The target is a bacterial carboxypeptidase regulatory-like domain-containing protein, or possibly one domain of it, with the sequence: MTKTTLMRSLSIVATGMLLTGCAGTRVVGKVLPGTISYVGVVDHSDERLGEPGIPGVSVRIEAPNGSSSSPIATATSGPDGRFSMSIPKDAWPTDRVVVRAIVDGYASARGSVYLPRTSQSFLILMERTAAD

The starting design is a minibinder of 82 residues: ESPEERLLREILEQYKAAFKSPENRQEALDFLKGVLEIPDSDPKLVIEQLIRNLELPGEYSPEDAIEDAREDINILRRAMER

Co-folded model of the target and the binder:
């Protein structure tokens, strides 16, 4: 039992690694207050990703060519300003996407970027519209 | 021309030249990495994106990169005016 189980487990691990390479991709990000409204991409180790974020931000990813596009993916930021969304493999864009972030009290952020790779994250800054 | 406006103009000039040769691309990268010594966190993110866009291997068109650089420079200019 143990030798047969070990060999089957090794096969399952190898197969799982191949299937992971074919699966759709999770995209993650963080929305922070800032002095500009801007869409950036940073490494997961970026210290700004640990700062207090803006909850309730509507984030949309749109196709590069859409004139009245339906979003490829949408998310709402959580209590810490983090968000995630999953993009199916057959919807994965081959070019830049348009990212929009909208929440009351802040100037919207819009950017055209290539999607973050697995080791990267969106970092979206939003400028408060009040007081000026 | 203020030092800030000179910097912004040089960023765009470096970016336009960057796609003409590997030597120009490295010069633009070295220049932009020097600009990262600026202490302001939010403008630093913009400079980091300009660097990232030059480091993307074969996936980023020159026309798109220059257009993004113009937009980024306008964002930086407005931030400096506040």
């Amino acid at each position: 039992m143990t030798k047969t189980t070990l060999m089957r487990s090794l096969s399952i691990v190898a197969t799982g690694m191949l299937l992971t390479g074919c699966a759709g991709t999770r995209v993650v990000g963080k929305v922070l207050p800032g002095t500009i409204s801007y869409v950036g991409v940073v490494d997961h180790s970026d210290e700004r990703l640990g700062e207090p974020g803006i909850p309730g931000v509507s984030v949309r990813i749109e196709a590069p060519n859409g004139s009245s596009s339906s979003p490829i993916a949408t998310a709402t930021s959580g209590p810490d300003g983090r968000f995630s969304m999953s993009i199916p493999k057959d919807a994965w864009p081959t070019d830049r996407v348009v990212v929009r972030a909208i929440v009351d009290g802040y100037a919207s952020a819009r950017g055209s970027v290539y999607l973050p790779r697995t080791s990267q994250s969106f970092l979206i800054l939003m400028e408060r519209t009040a007081a000026d | 021309e203020s030092p800030e406006e000179r910097l912004l103009r040089e960023i765009l000039e470096q970016y336009k030249a960057a796609f003409k040769s590997p030597e120009n691309r490295q010069e633009a990268l070295d220049f932009l990495k020097g600009v990262l010594e600026i202490p302001d966190s939010d403008p630093k993110l913009v400079i980091e994106q300009l660097i990232r866009n030059l480091e993307l291997p074969g996936e980023y068109s020159p026309e798109d990169a220059i257009e993004d650089a113009r937009e980024d420079i306008n964002i930086l200019r407005r931030a400096m005016e506040r």

The site is mostly β-strand. On the target, it runs from loop residues Thr35 and Ile36 across Tyr38, Gly40, Val41, Leu123 and Leu125 to Tyr114, and includes the charged Arg48, Arg96 and Glu127. The binder meets it with helices 3 and 4 and their adjoining loops. All structures and effects on binding described here come from a prediction model, not from laboratory experiments. Each mutant is built on, and compared with, the best design so far, called the reference.

## Leu45Asp

Leu45Asp makes a far poorer predicted binder. In the reference, this helix 3 leucine rests against target Tyr38, Leu123 and Leu125, whereas the mutant cannot be placed reliably on the target. Burying a carboxylate in that hydrophobic patch is probably too costly.

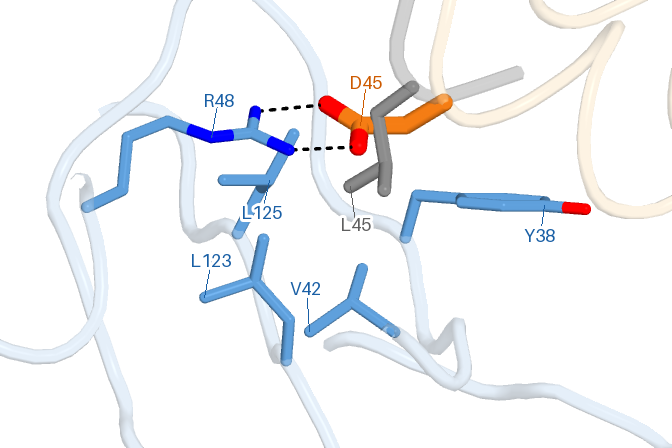
Leu45Asp near target Tyr38, Leu123 and Leu125, with the old side chain gray, the new one orange and target residues blue. In every panel, a dashed line is a polar contact in that particular model; the discussion ignores those that don't recur across predictions.

## Gln49Leu

With Gln49Leu, in helix 3, predicted binding is essentially unchanged. The leucine keeps contact with target Tyr38 and Gly40 and reaches Val113, but gives up the hydrogen bond to the Val41 backbone. New nonpolar contact may offset that loss.

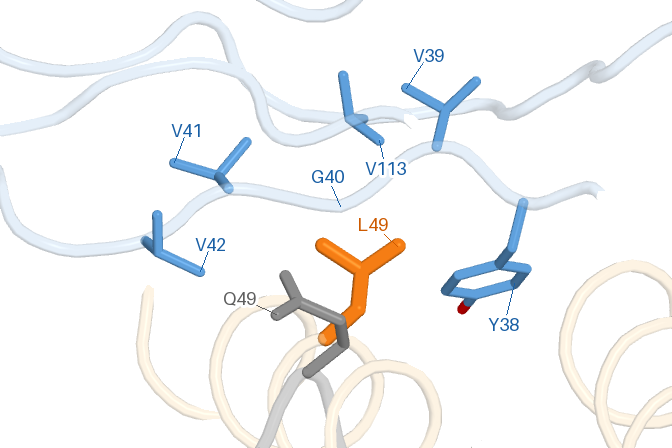
Gln49Leu beside target Tyr38, Gly40, Val41 and Val113.

## Leu45Phe and Glu59Asp

Together, Leu45Phe and Glu59Asp yield a comparable predicted binder. The phenylalanine retains the leucine's partners and adds target Gly40, Val42 and Arg48, suggesting that the patch has room for a larger hydrophobic group. In the binder's loop, Asp59 loses the backbone hydrogen bond to target Tyr114, so opposing effects could be cancelling.

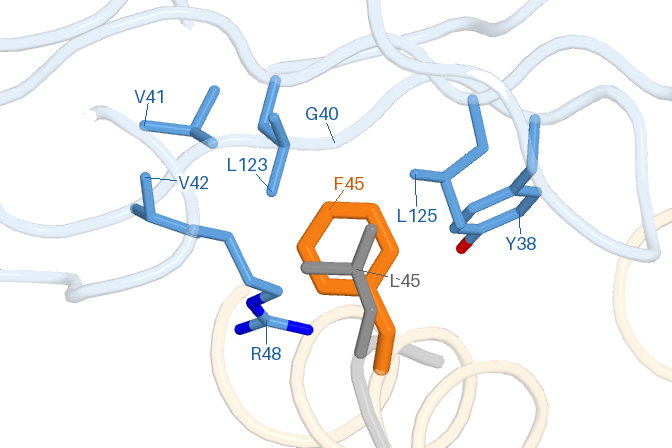
Leu45Phe among target Tyr38, Val42, Arg48, Leu123 and Leu125.

## Leu56Asn

Leu56Asn is neither a better nor a poorer predicted binder. The loop leucine lies against target Tyr114, while the asparagine finds no lasting partner, so this contact appears dispensable.

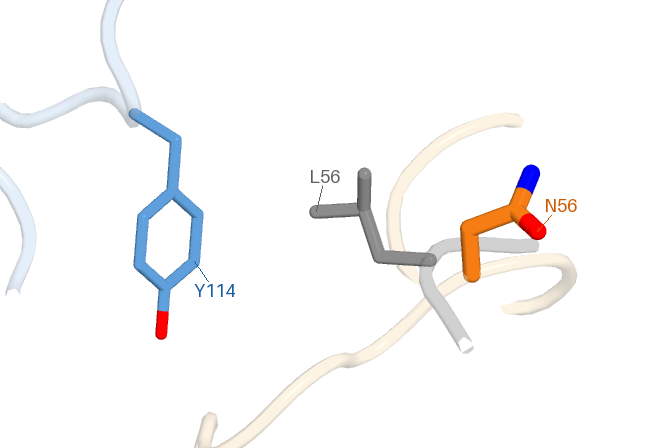
Leu56Asn and target Tyr114.

## Val46Leu

Predicted binding also holds level with Val46Leu. Both side chains reach from helix 3 to target Tyr38, and the extra carbon apparently adds little.

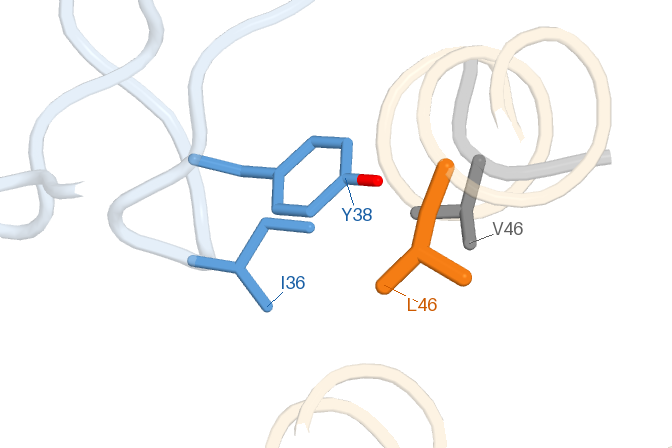
Val46Leu near target Ile36 and Tyr38.

## Arg52Tyr and Met80Glu

The mutant combining Arg52Tyr and Met80Glu is a much poorer predicted binder. Arg52, in helix 3, lies against target Val41 and hydrogen-bonds to Gln120, but the tyrosine only grazes Arg117 and Gln120. Position 80, in helix 4, has no persistent target contact in either form. The lost arginine contacts are a plausible cause, though an indirect effect of Glu80 cannot be excluded.

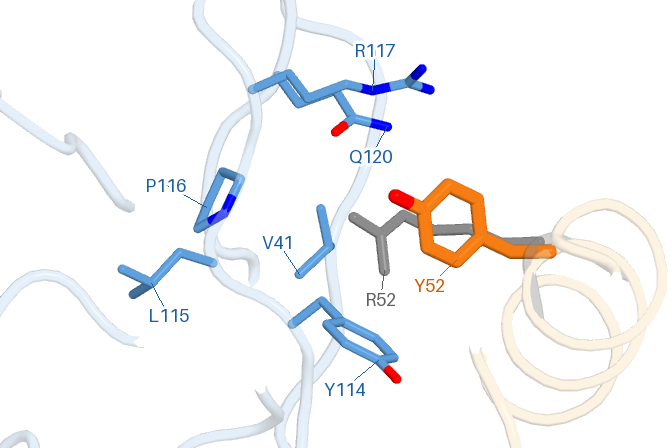
Arg52Tyr near target Val41, Arg117 and Gln120.

## Asp72Pro

Asp72Pro gives a poorer predicted binder. The aspartate both contacts and hydrogen-bonds to target Tyr38, which the proline scarcely reaches. Proline also lacks a backbone amide hydrogen and may distort helix 4.

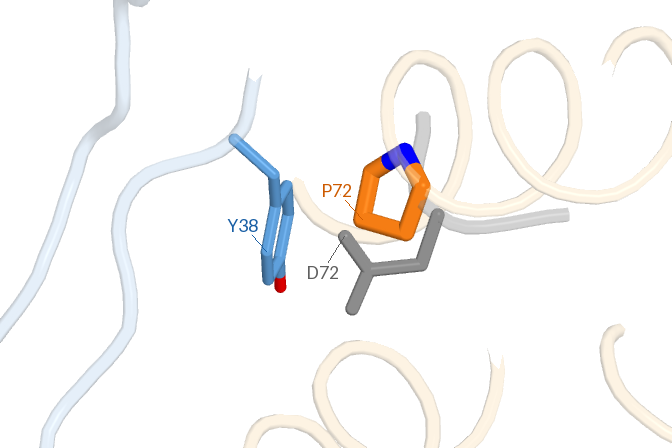
Asp72Pro beside target Tyr38.

## Pro43Glu

Pro43Glu produces a better predicted binder and becomes the reference. The proline, near the start of helix 3, has no stable target contact, and the glutamate merely brushes target Thr35. Elsewhere, binder Arg52 gains contact with target Tyr114, binder Arg82 bonds to the target's Thr35 backbone, and binder Asp64 loses its salt bridge with target Arg96. Each shift has also appeared in mutants that brought no gain, so the contacts leave this result unexplained.

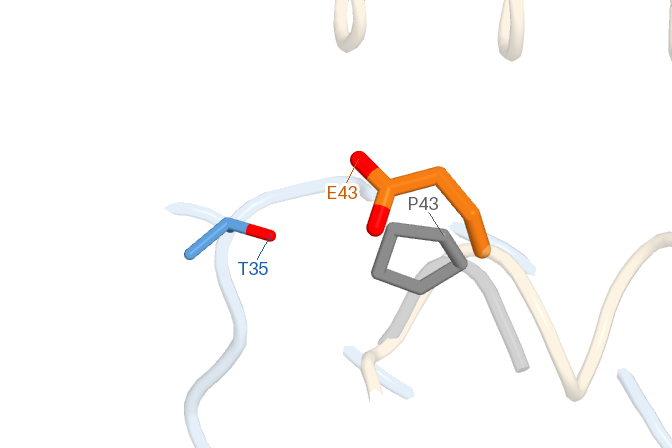
Pro43Glu near target Thr35.

## Asp42Gly

A poorer predicted binder results from Asp42Gly. At the start of helix 3, the aspartate hydrogen-bonds to both the side chain and backbone of target Thr35 and lies against Ile36 and Leu125. Glycine keeps only faint contact with them, probably loosening this end of the interface.

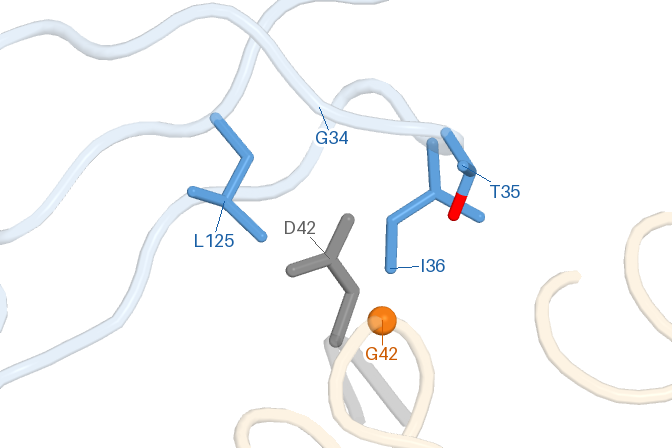
Asp42Gly beside target Thr35, Ile36 and Leu125.

## Ile75Asp

Ile75Asp leaves predicted binding about where it was. This helix 4 position keeps target Tyr38 but loses Ile36, which binder Ala79 now contacts. The charge may be tolerated because it is more exposed than one at position 45.

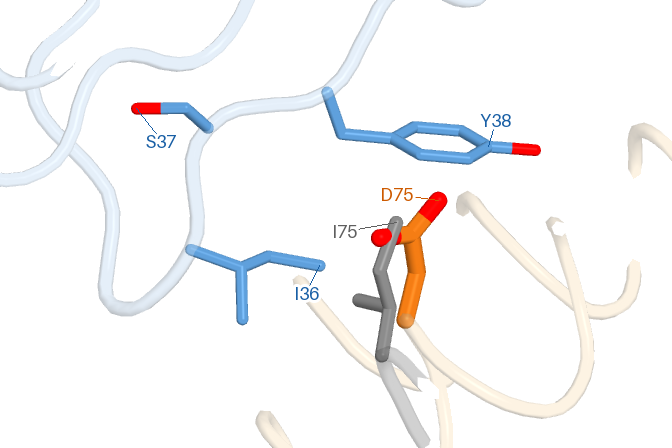
Ile75Asp near target Ile36 and Tyr38.

## Arg52Tyr and Asp72Ile

Pairing Arg52Tyr with Asp72Ile makes a far poorer predicted binder. In the current reference, Arg52 contacts target Val41 and Tyr114 and hydrogen-bonds to Gln120 and the backbones of Tyr114 and Leu115. Tyrosine preserves only the Gln120 bond, and Ile72 touches target Tyr38 without bonding to it. Two large drops now share Arg52Tyr, suggesting that arginine's reach and multiple donors matter, although neither mutant isolates it.

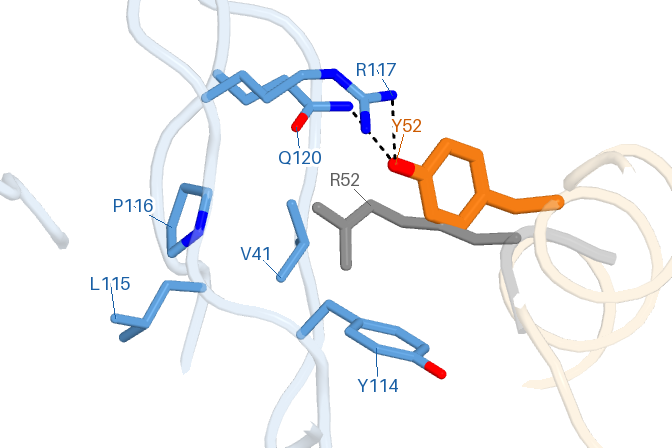
Arg52Tyr among target Val41, Tyr114, Leu115 and Gln120.

## Glu43Asp and Arg82Met

With Glu43Asp and Arg82Met, the design is a poorer predicted binder. Asp43 loses the glutamate's light touch on target Thr35. At the binder's C-terminus, methionine forfeits the arginine's hydrogen bond to the target's Thr35 backbone and its salt bridge with Glu127. That polar loss may be responsible, but position 43 has mattered before despite little contact.

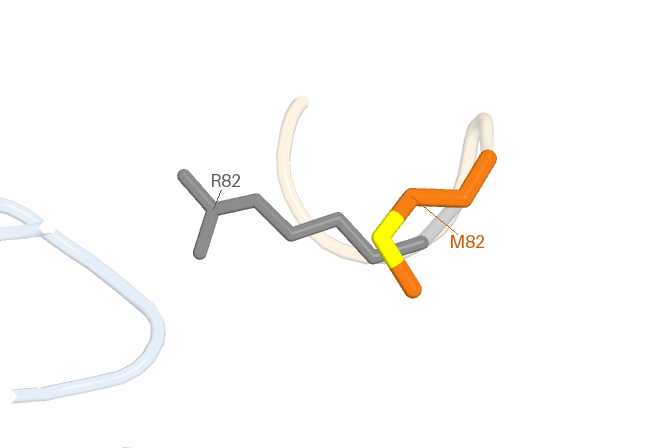
Arg82Met, with the old binder laid onto the new pose and no target residue close enough to draw.

## Gln49Asn and Ile75Val

Gln49Asn and Ile75Val together give a better predicted binder, and both pass into the reference. The shorter amide at position 49 trades its bond to the target's Val41 backbone for bonds to Tyr38 and the Ser112 backbone. Binder Asn53 also bonds to that backbone and meets target Arg96, while Val75 retains contact with target Ile36 and Tyr38. The new polar network is an attractive explanation, but the two replacements are not tested separately.

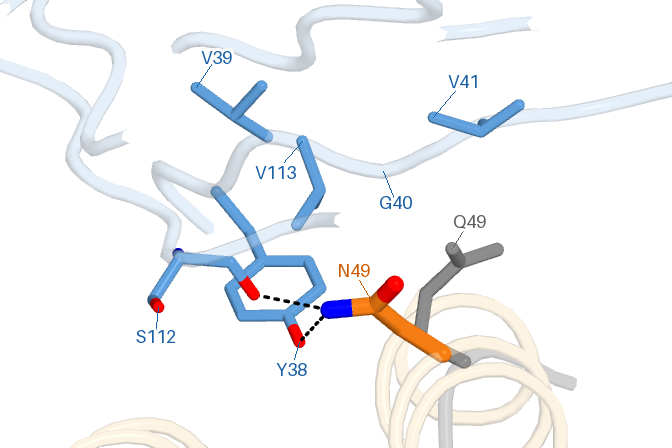
Gln49Asn among target Tyr38, Val41 and Ser112.

## Val46Asp and Arg82Trp

The combination of Val46Asp and Arg82Trp is a much poorer predicted binder. No dependable binding arrangement emerges. Aspartate introduces a charge where valine lay against target Tyr38, and tryptophan cannot reproduce the salt bridge to target Glu127. Either could contribute.

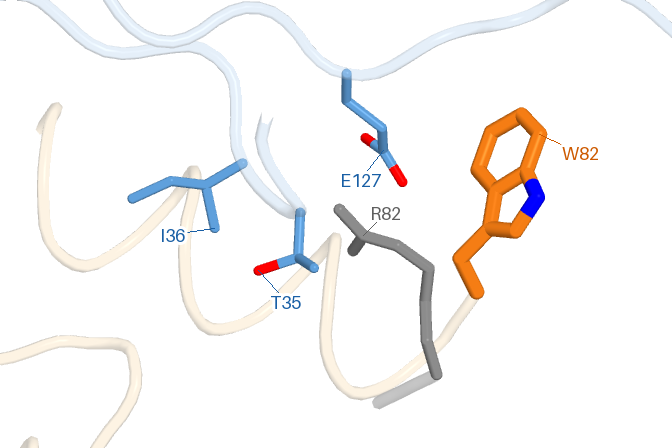
Arg82Trp near target Thr35, Ile36 and Glu127, with the mutant laid onto the earlier design's pose.

## Arg82Gln

Arg82Gln is an equivalent predicted binder. Glutamine drops the bond to the target's Thr35 backbone and replaces the Glu127 salt bridge with a hydrogen bond. A neutral donor therefore seems sufficient here.

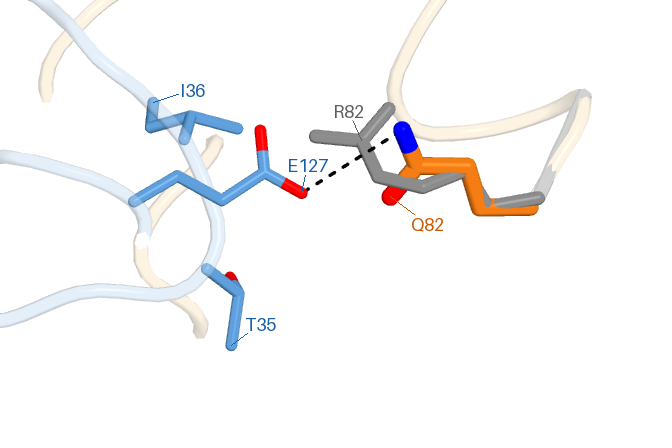
Arg82Gln near target Thr35 and Glu127.

## Asp42Ser and Leu45Lys

Asp42Ser with Leu45Lys yields a far poorer predicted binder. The model finds no convincing placement for it. Serine shortens the side chain that bonded to target Thr35, and lysine brings a charge to the patch around target Leu123 and Leu125. The result echoes Leu45Asp, though Ser42 may share the blame.

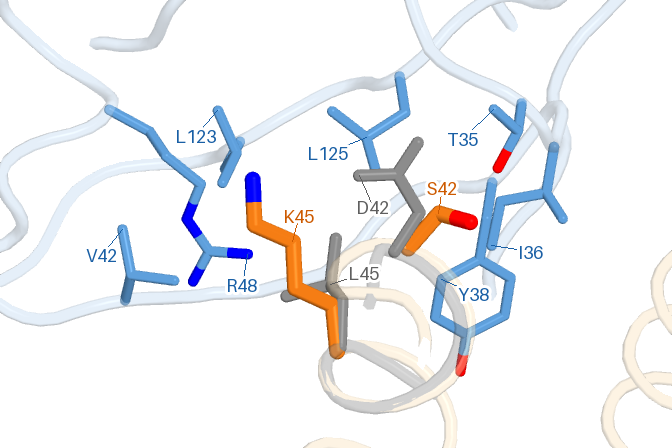
Asp42Ser and Leu45Lys near target Thr35, Tyr38, Leu123 and Leu125, with the mutant laid onto the earlier design's pose.

## Asp42Glu and Gly58Leu

The design carrying Asp42Glu and Gly58Leu is a poorer predicted binder. Glutamate keeps the bonds to target Thr35, and loop position 58 only skims target Tyr114 before and after. However, binder Asn49 loses its bond to the target's Ser112 backbone, and binder Asn53 leaves target Arg96. The longer acid may shift helix 3, or leucine may strain a loop suited to glycine.

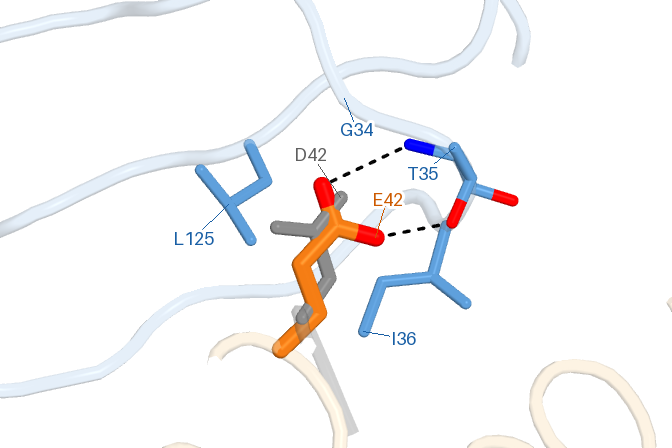
Asp42Glu beside target Gly34, Thr35, Ile36 and Leu125.

## Glu43Arg and Asp68Tyr

Glu43Arg and Asp68Tyr also make a poorer predicted binder. Position 43 remains marginal to the interface. Asp68, in helix 4, forms salt bridges with target Arg96 and Arg110 and a hydrogen bond to Ser112, whereas tyrosine simply rests against Arg96 and Ser112. Binder Glu71 takes up a bridge to target Arg110, perhaps too little compensation, and the charge reversal at position 43 may also count.

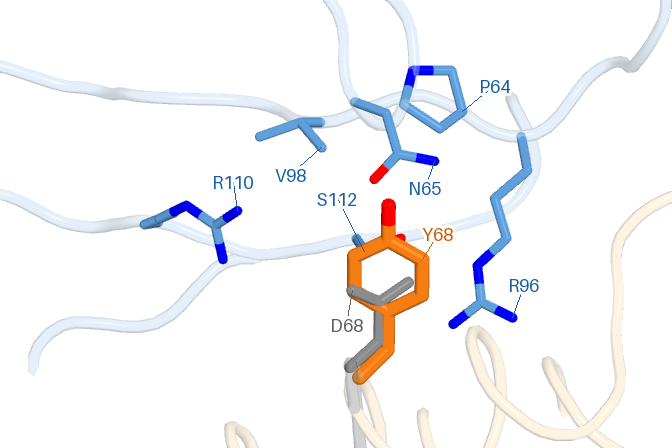
Asp68Tyr among target Arg96, Arg110 and Ser112.

The best design overall carries Pro43Glu, Gln49Asn and Ile75Val and is a better predicted binder than the start, with a confidently modelled interface: ESPEERLLREILEQYKAAFKSPENRQEALDFLKGVLEIPDSDEKLVIENLIRNLELPGEYSPEDAIEDAREDINVLRRAMER

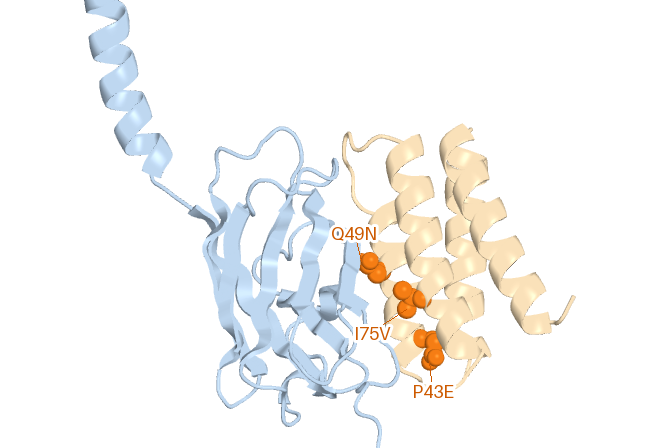
The final complex, with the target pale blue, the binder pale orange and the side chains that differ from the start as orange spheres.

For this target, the predictions favor a hydrophobic center surrounded by well-placed polar groups. Binder position 45 needs a nonpolar side chain, leucine or apparently phenylalanine, against target Tyr38, Leu123 and Leu125, with valine or leucine beside it at position 46. Around these, the favored binder residues are Asp42 for target Thr35, Asp72 for target Tyr38, and a donor such as arginine or glutamine at position 82 for target Glu127.

Evidence from paired replacements further supports binder Arg52 for the target's Tyr114 and Leu115 backbone, binder Asp68 for target Arg96 and Arg110, and binder Asn49, alongside Val75, for target Tyr38 and Ser112. Glutamate is favored at binder position 43 despite little contact, while positions 56 and 75 appear permissive. The predictions argue most clearly against charge at position 45, glycine at 42 and proline at 72, and less directly against tyrosine at 52 or 68, aspartate at 46 and a hydrophobic residue at 82.